# Editing a nanobody against the Gnk2 domain of receptor-like kinase 46

The binder covers a face of β-strands and adjoining loops on the Gnk2-homologous domain of Arabidopsis thaliana cysteine-rich receptor-like protein kinase 46. The surface mixes aromatic and aliphatic side chains with polar and charged ones. Nothing here is measured: structures and binding effects are all computational predictions.

Target: IDVLGYICNNGTVSNEEAYRRSYQINLDAIRGDMRHVKFGTHEHGDPPERMYVLSQCVSDLSSDECSLCWSRATDLLSQCFPATGGWFHLDGCFVRADNYSF

Starting nanobody: QLQLVESGGGLVQPGGSLRLSCEASGFTFDYSSEGWYRQAPGKQRELVAFILDDGRTAYADSVKGRFTISRDNAKNTVYLQMNSLRPEDTAIYYCAKFILYRRGSPAEFYRYWGKGTPVTVSS

This is the structural model for those sequences.
Amino acid sequence: IDVLGYICNNGTVSNEEAYRRSYQINLDAIRGDMRHVKFGTHEHGDPPERMYVLSQCVSDLSSDECSLCWSRATDLLSQCFPATGGWFHLDGCFVRADNYSF
Amino acid sequence: QLQLVESGGGLVQPGGSLRLSCEASGFTFDYSSEGWYRQAPGKQRELVAFILDDGRTAYADSVKGRFTISRDNAKNTVYLQMNSLRPEDTAIYYCAKFILYRRGSPAEFYRYWGKGTPVTVSS
């Protein structure tokens, strides 16, 4: 699954360790949804380290393809730290993260 | 059926400008993001610019400061203003539309591509 494009947000968080915990909890909460309904949202943390994540796969991917695409997209998200999040567009899935509700 | 039709491509001299349009027709969705992609001969398709449902935008580094994506929701149209064009901008430009999650219920994620509009930048 090819990366079509991504961008890290310009804004940064001051407590990267707390934000990385919020990231992991978001991933744990969303993982099952990505295997089943191929769409997941979750938020975790206290401001300004509250992370909001939205994830989507195209409907005709298999569960395994969706999980693989999502895993690659969230790896890109993790590389944006200490940025507040970003947009991660792969050929089959989309992930967006920010430190505010969207 | 949603259809995307690009227009505005053509031949232009280096330093010139073009404005690409992508008009969506057919059934429309409440929440979507749109993007412009390009593919030069022998190369992989690459992102040029995209615009999220909330209006935030992103650009490839190679076009920042020269290209601007915008959207007119009343016309179901997305634009790409291309200024200071260079020969390396030569490609077929495609618009794409991606359907995002609807509030209060999950929805299937759909992606739609236009047919493409060629842009050639040469003297």

Numbering runs sequentially along each chain. At the start, the binder's CDR2 gathers around target W87, its CDR3 meets target Q56 to S59, H89 and D91, and its framework touches target L4. Each mutant is built on, and compared with, the best design so far, called the baseline.

## S33N and I99S

The predicted effect of S33N with I99S is improved target engagement relative to the starting design. In CDR1, S33 has no steady contact, whereas the longer N33 reaches target W87 and H89 and hydrogen-bonds to the histidine. CDR3 position 99 has no steady partner either way. The amide is a plausible contributor, but the pose also shifts and neither edit is isolated. Both carry forward.

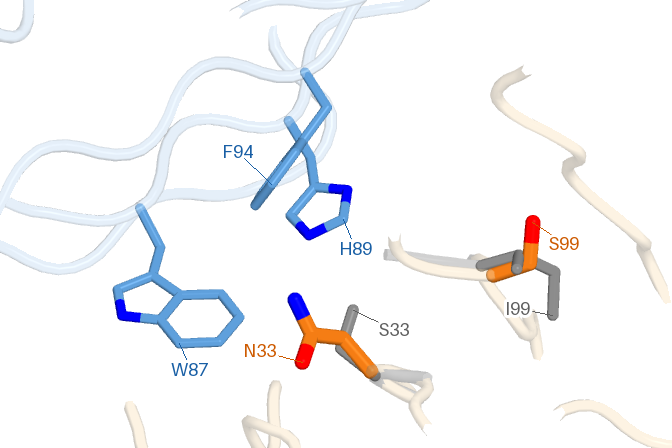
S33N and I99S by target W87, H89 and F94, with the old binder laid onto the new pose (old side chains gray, new orange, target blue). In every panel, a dashed line is a polar contact in that particular model; the text follows the consensus of the predictions, so the two can differ.

## F50V and R56S

This CDR2 mutant is predicted to bind far worse than the baseline. Beforehand, F50 rests on target H89 and R56 hydrogen-bonds to target N9. With both shortened, the binder cannot be placed reliably, so loss of those supports is only an inference.

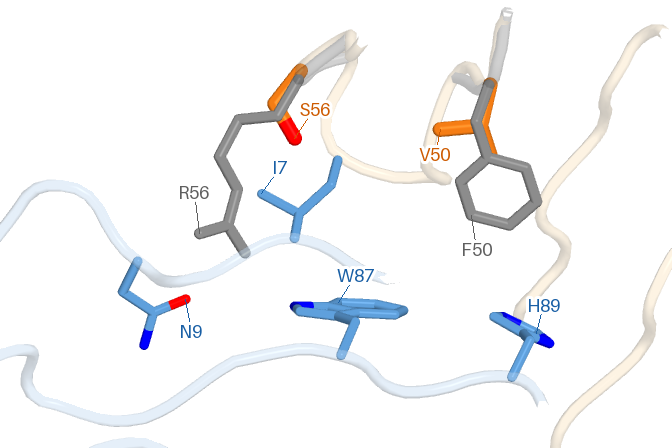
F50V and R56S laid onto the earlier pose, by target I7, N9, W87 and H89.

## N33L and L100Y

Modelled binding strength with N33L and L100Y seems lower than the baseline's. L33 still touches target H89, but its side chain cannot hydrogen-bond and it loses target W87. In CDR3, tyrosine 100 keeps leucine's partners, target W87 and F94, which makes position 33 the likelier cause.

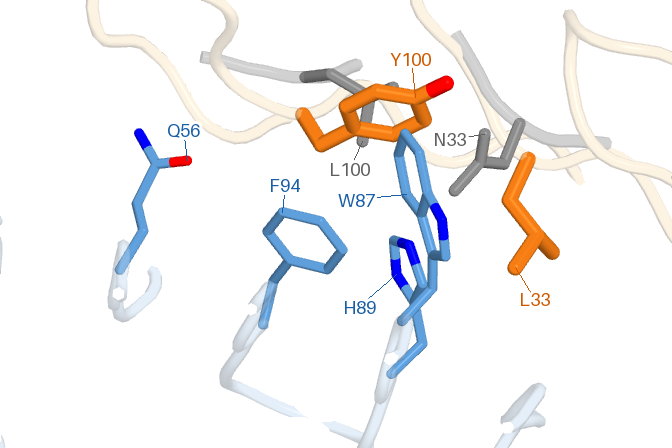
N33L and L100Y beside target Q56, W87, H89 and F94.

## L100F and R111D

Predicted affinity decreases from the baseline following L100F and R111D. F100 retains target W87 and F94. In CDR3, R111 touches target V58 and forms a salt bridge with target D91; D111 loses both and sets one negative charge near another. Repulsion probably contributes.

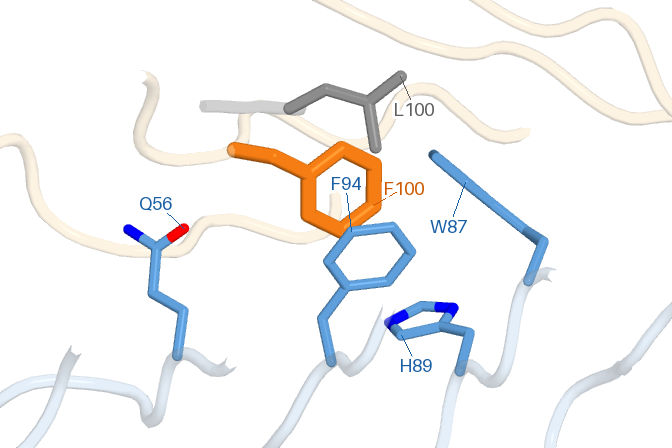
L100F beside target Q56, W87, H89 and F94.

## L100F and F109L

The computed effect of L100F with F109L is better engagement than the baseline's. F100 offers target W87 and F94 a broad aromatic face. In CDR3, L109 keeps target Q56 to V58, C93 and F94 but gives up H89 and G92. Binder R111 also loses its salt bridge, so the contacts do not readily explain the gain. Both edits join the baseline.

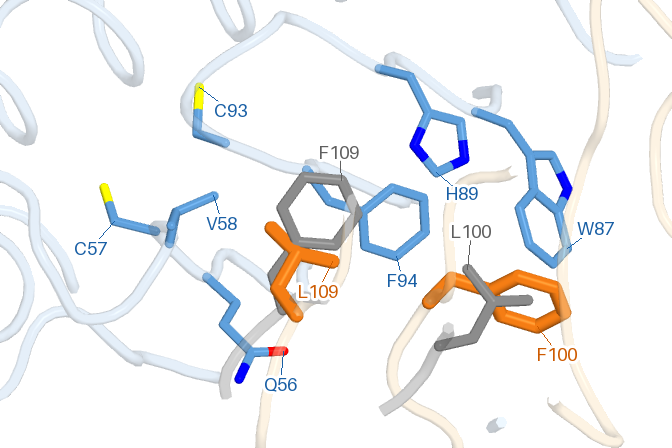
L100F and F109L among target Q56 to V58, W87, H89, C93 and F94.

## Y101D and R103P

This CDR3 mutant is expected to bind far worse than the baseline. Y101 lies against target F39 and L54, while R103 only grazes target F102. Neither replacement holds a contact, the pose shifts, and binder F100 leaves target W87 and F94. Aspartate probably suits the hydrophobic patch poorly, and proline may constrain the loop.

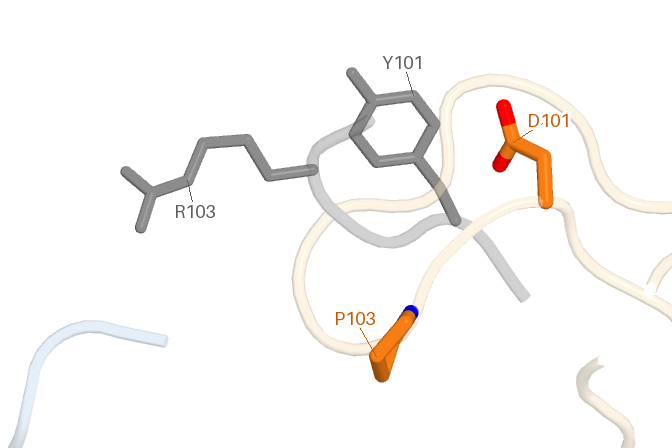
Y101D and R103P, with the old binder laid onto the new pose.

## Y101V and L109I

Predicted binding strength with Y101V and L109I seems level with the baseline. V101 keeps target L54 and trades F39 for Q56, while I109 loses target F94. Binder P106 now covers target F39 and binder R103 forms a salt bridge with target E43, perhaps compensating. Neither edit is kept.

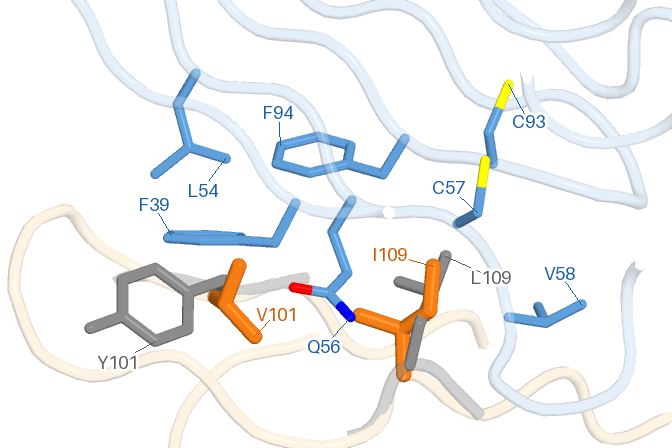
Y101V and L109I among target F39, L54, Q56 to V58, C93 and F94.

## S99V and Y101K

Computed affinity falls far below the baseline following S99V and Y101K. V99 loses serine's faint touch on target H89, and K101 leaves target F39 and L54. The pose shifts and binder N33 loses its hydrogen bond. Charge of either sign may be unwelcome at 101, though neither is tested alone.

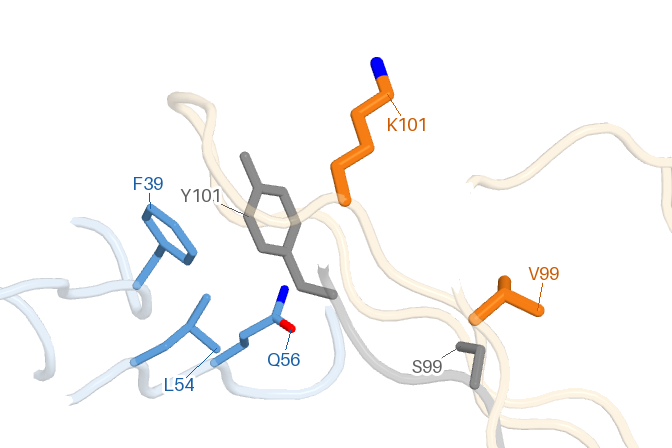
S99V and Y101K with target F39, L54 and Q56.

## L109F and R111F

The predicted effect of L109F with R111F is reduced engagement relative to the baseline. F109 keeps most of leucine's partners but loses target C57. Where R111 only brushes target L90 and D91, F111 presses against the aspartate, possibly a poor match because the ring offers no hydrogen bond.

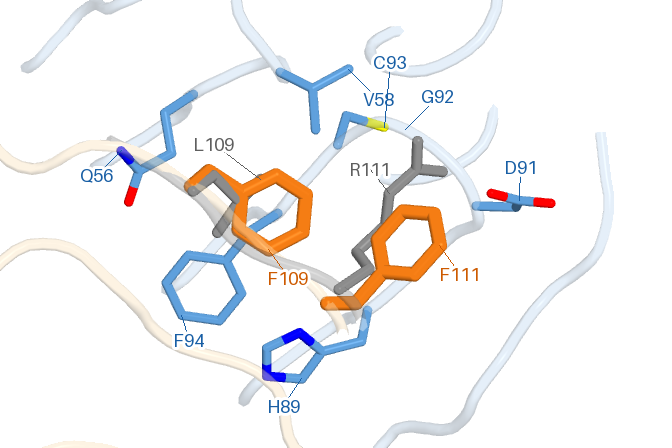
L109F and R111F by target Q56, V58, H89 and D91 to F94.

## F50L and L52Y

This CDR2 mutant is modelled as binding far worse than the baseline. L50 keeps target G5 but loses H89. Y52 retains target I7 and W87 and adds a hydrogen bond to the backbone of target Y6, while binder A58 leaves target I7. Losing the ring at 50 or adding bulk at 52 may outweigh the new bond.

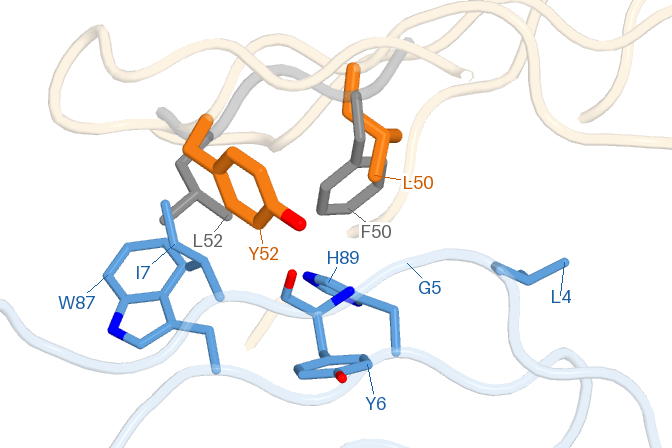
F50L and L52Y beside target L4 to I7, W87 and H89.

## F50T and Y101W

Predicted binding with F50T and Y101W seems far weaker than the baseline's. The edits remove the ring lying on target G5 and H89 and enlarge the one on target F39 and L54. No dependable pose emerges, so there are no new contacts to interpret.

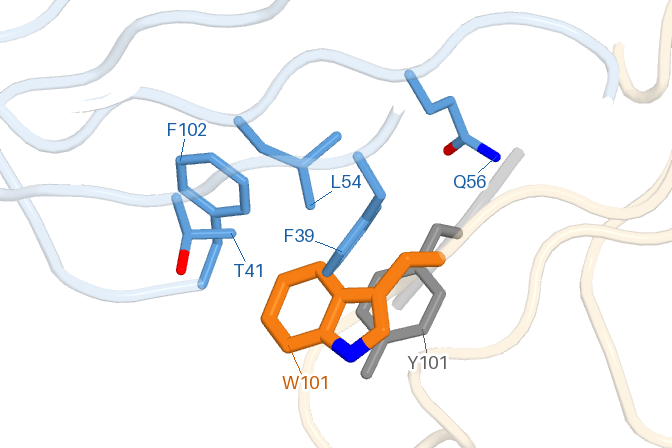
Y101W with target F39, T41, L54, Q56 and F102.

## R56N and L109I

Expected affinity drops steeply from the baseline following R56N and L109I. Position 56 exchanges target I7 and N9 for a hydrogen bond to target Y100. In a shifted pose, I109 loses target C93 and F94 and gains a backbone hydrogen bond to target S59. Since L109I is tolerated alongside Y101V, suspicion falls on R56N.

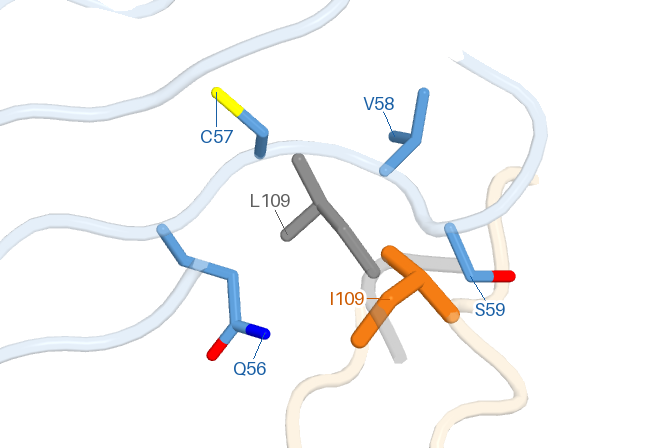
L109I by target Q56 to S59, with the old binder laid onto the new pose.

## N33G and F50Y

The modelled effect of N33G with F50Y is greatly reduced engagement relative to the baseline. Glycine has no side chain to bond with target H89. Y50 also leaves that histidine, hydrogen-bonding instead to the backbone of target Y6 and I7. The new bonds apparently do not repay the loss.

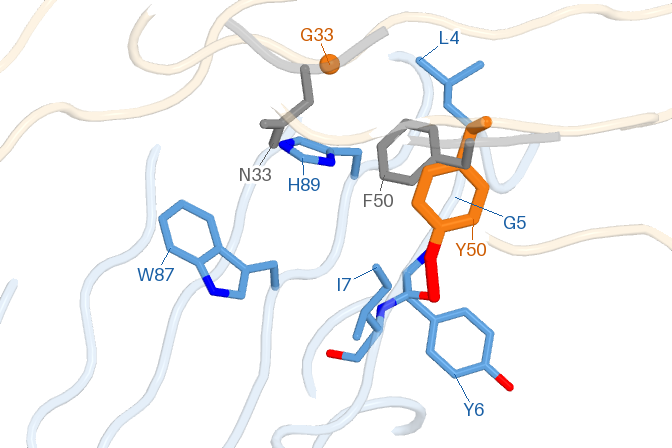
N33G and F50Y beside target L4 to I7, W87 and H89.

## L109Y and R111Y

This mutant is predicted to bind better than the baseline. Y109 keeps leucine's partners, adds target G92, and hydrogen-bonds to target H89 and the backbone of L90 and C93. Replacing a loosely engaged arginine, Y111 lies against target L4 and D91 and hydrogen-bonds to D91 and the G92 backbone.

Phenylalanines at these positions fare worse on the same baseline, which points to the hydroxyls, although their shares cannot be separated. Both tyrosines carry forward.

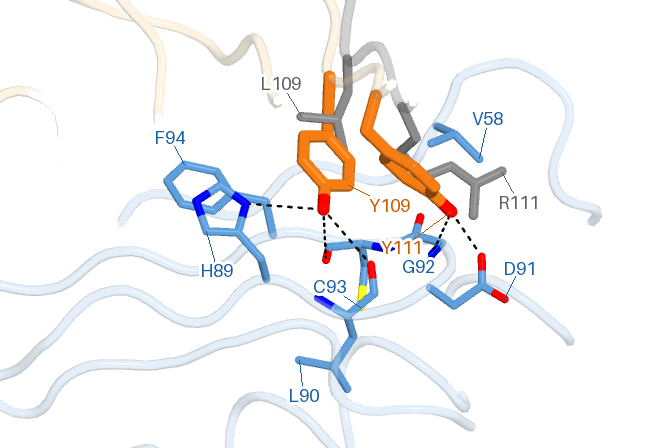
L109Y and R111Y by target V58 and H89 to F94.

## T57V and F100W

Computed binding strength with T57V and F100W seems far lower than the baseline's. CDR2 position 57 only skims target I7 either way. W100 keeps target W87 and F94 but swaps H89 for R96, so the indole may be too large here. The modest contact changes explain little of so large a drop.

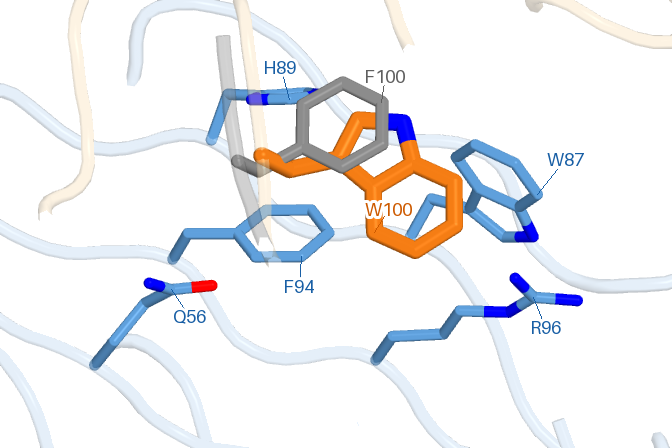
F100W beside target Q56, W87, H89, F94 and R96.

## F98V and Y101F

Predicted affinity decreases sharply from the baseline following F98V and Y101F. In CDR3, the smaller V98 keeps target H89 but loses L4. F101 holds only target L54, losing F39 and Q56, and binder Y109 loses its hydrogen bond to target H89. Either edit could loosen the loop's fit.

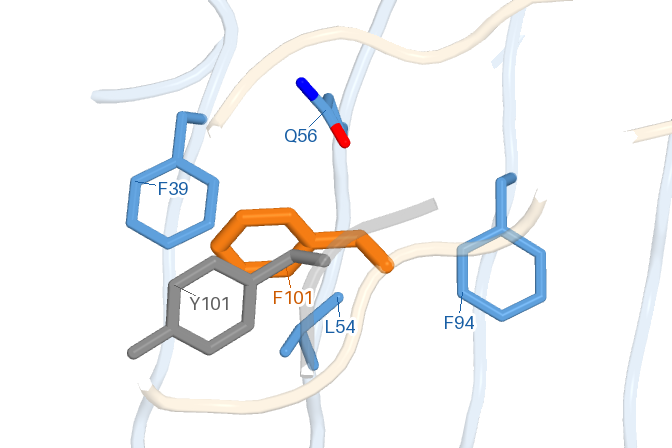
Y101F beside target F39, L54, Q56 and F94.

## Y101L and Y111R

This mutant is expected to bind far worse than the baseline. L101 lets go of target F39, L54 and Q56, suggesting that hydrophobicity alone is insufficient there. R111 forms a salt bridge with target D91 but gives up tyrosine's contacts with target L4 and G92.

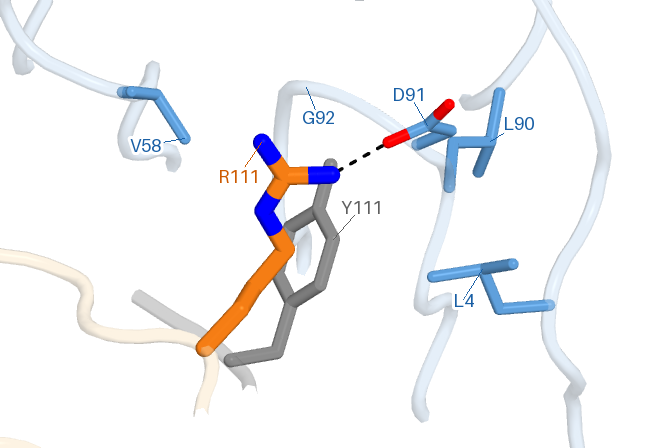
Y111R beside target L4, V58 and L90 to G92.

## N33F and E108Y

The predicted effect of N33F with E108Y is much poorer engagement than the baseline's. F33 keeps target W87 and adds F94 but forfeits the hydrogen bond to target H89, from which binder F50 and F100 also withdraw. CDR3 position 108 stays peripheral, so crowding at 33 seems the likelier cause.

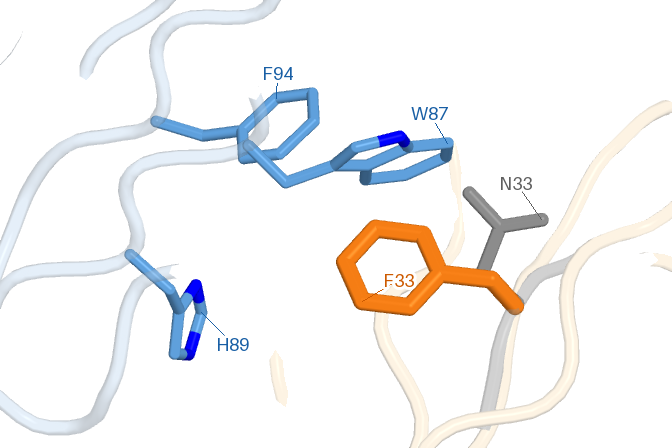
N33F by target W87, H89 and F94, with the old binder laid onto the new pose.

## S33N, I99S, L100F, F109Y and R111Y together

The best design is the L109Y and R111Y mutant, which also inherits S33N, I99S and L100F. It is predicted to bind far better than the start, with a confidently modelled interface.

Final nanobody: QLQLVESGGGLVQPGGSLRLSCEASGFTFDYSNEGWYRQAPGKQRELVAFILDDGRTAYADSVKGRFTISRDNAKNTVYLQMNSLRPEDTAIYYCAKFSFYRRGSPAEYYYYWGKGTPVTVSS

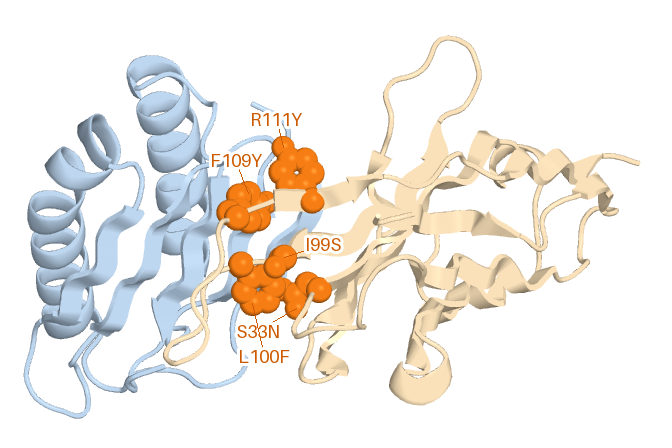
The final complex, target pale blue and binder pale orange, with side chains that differ from the start as orange spheres.

## What this target wants

The predictions favor surrounding target H89 with hydrogen-bonding partners, binder N33 and Y109, and with phenyl rings at binder positions 50, 98 and 100. At 109 and 111 they favor paired tyrosines, which combine packing with hydrogen bonds in and around the target's D91 loop.

Further out, they favor keeping binder R56 by target N9, binder L52 on target I7 and W87, and framework Y37 and W113 on target L4. Binder Y101 suits the target's F39 and L54 patch, although valine is tolerated in one pairing.

Because the edits come in pairs, the cautions are inferences. The predictions disfavor charge at binder position 101, an acid facing target D91, tryptophan at 100, a smaller residue at 98, and replacing N33 or F50. They also disfavor gaining a hydrogen bond or salt bridge at the expense of the contacts around target H89.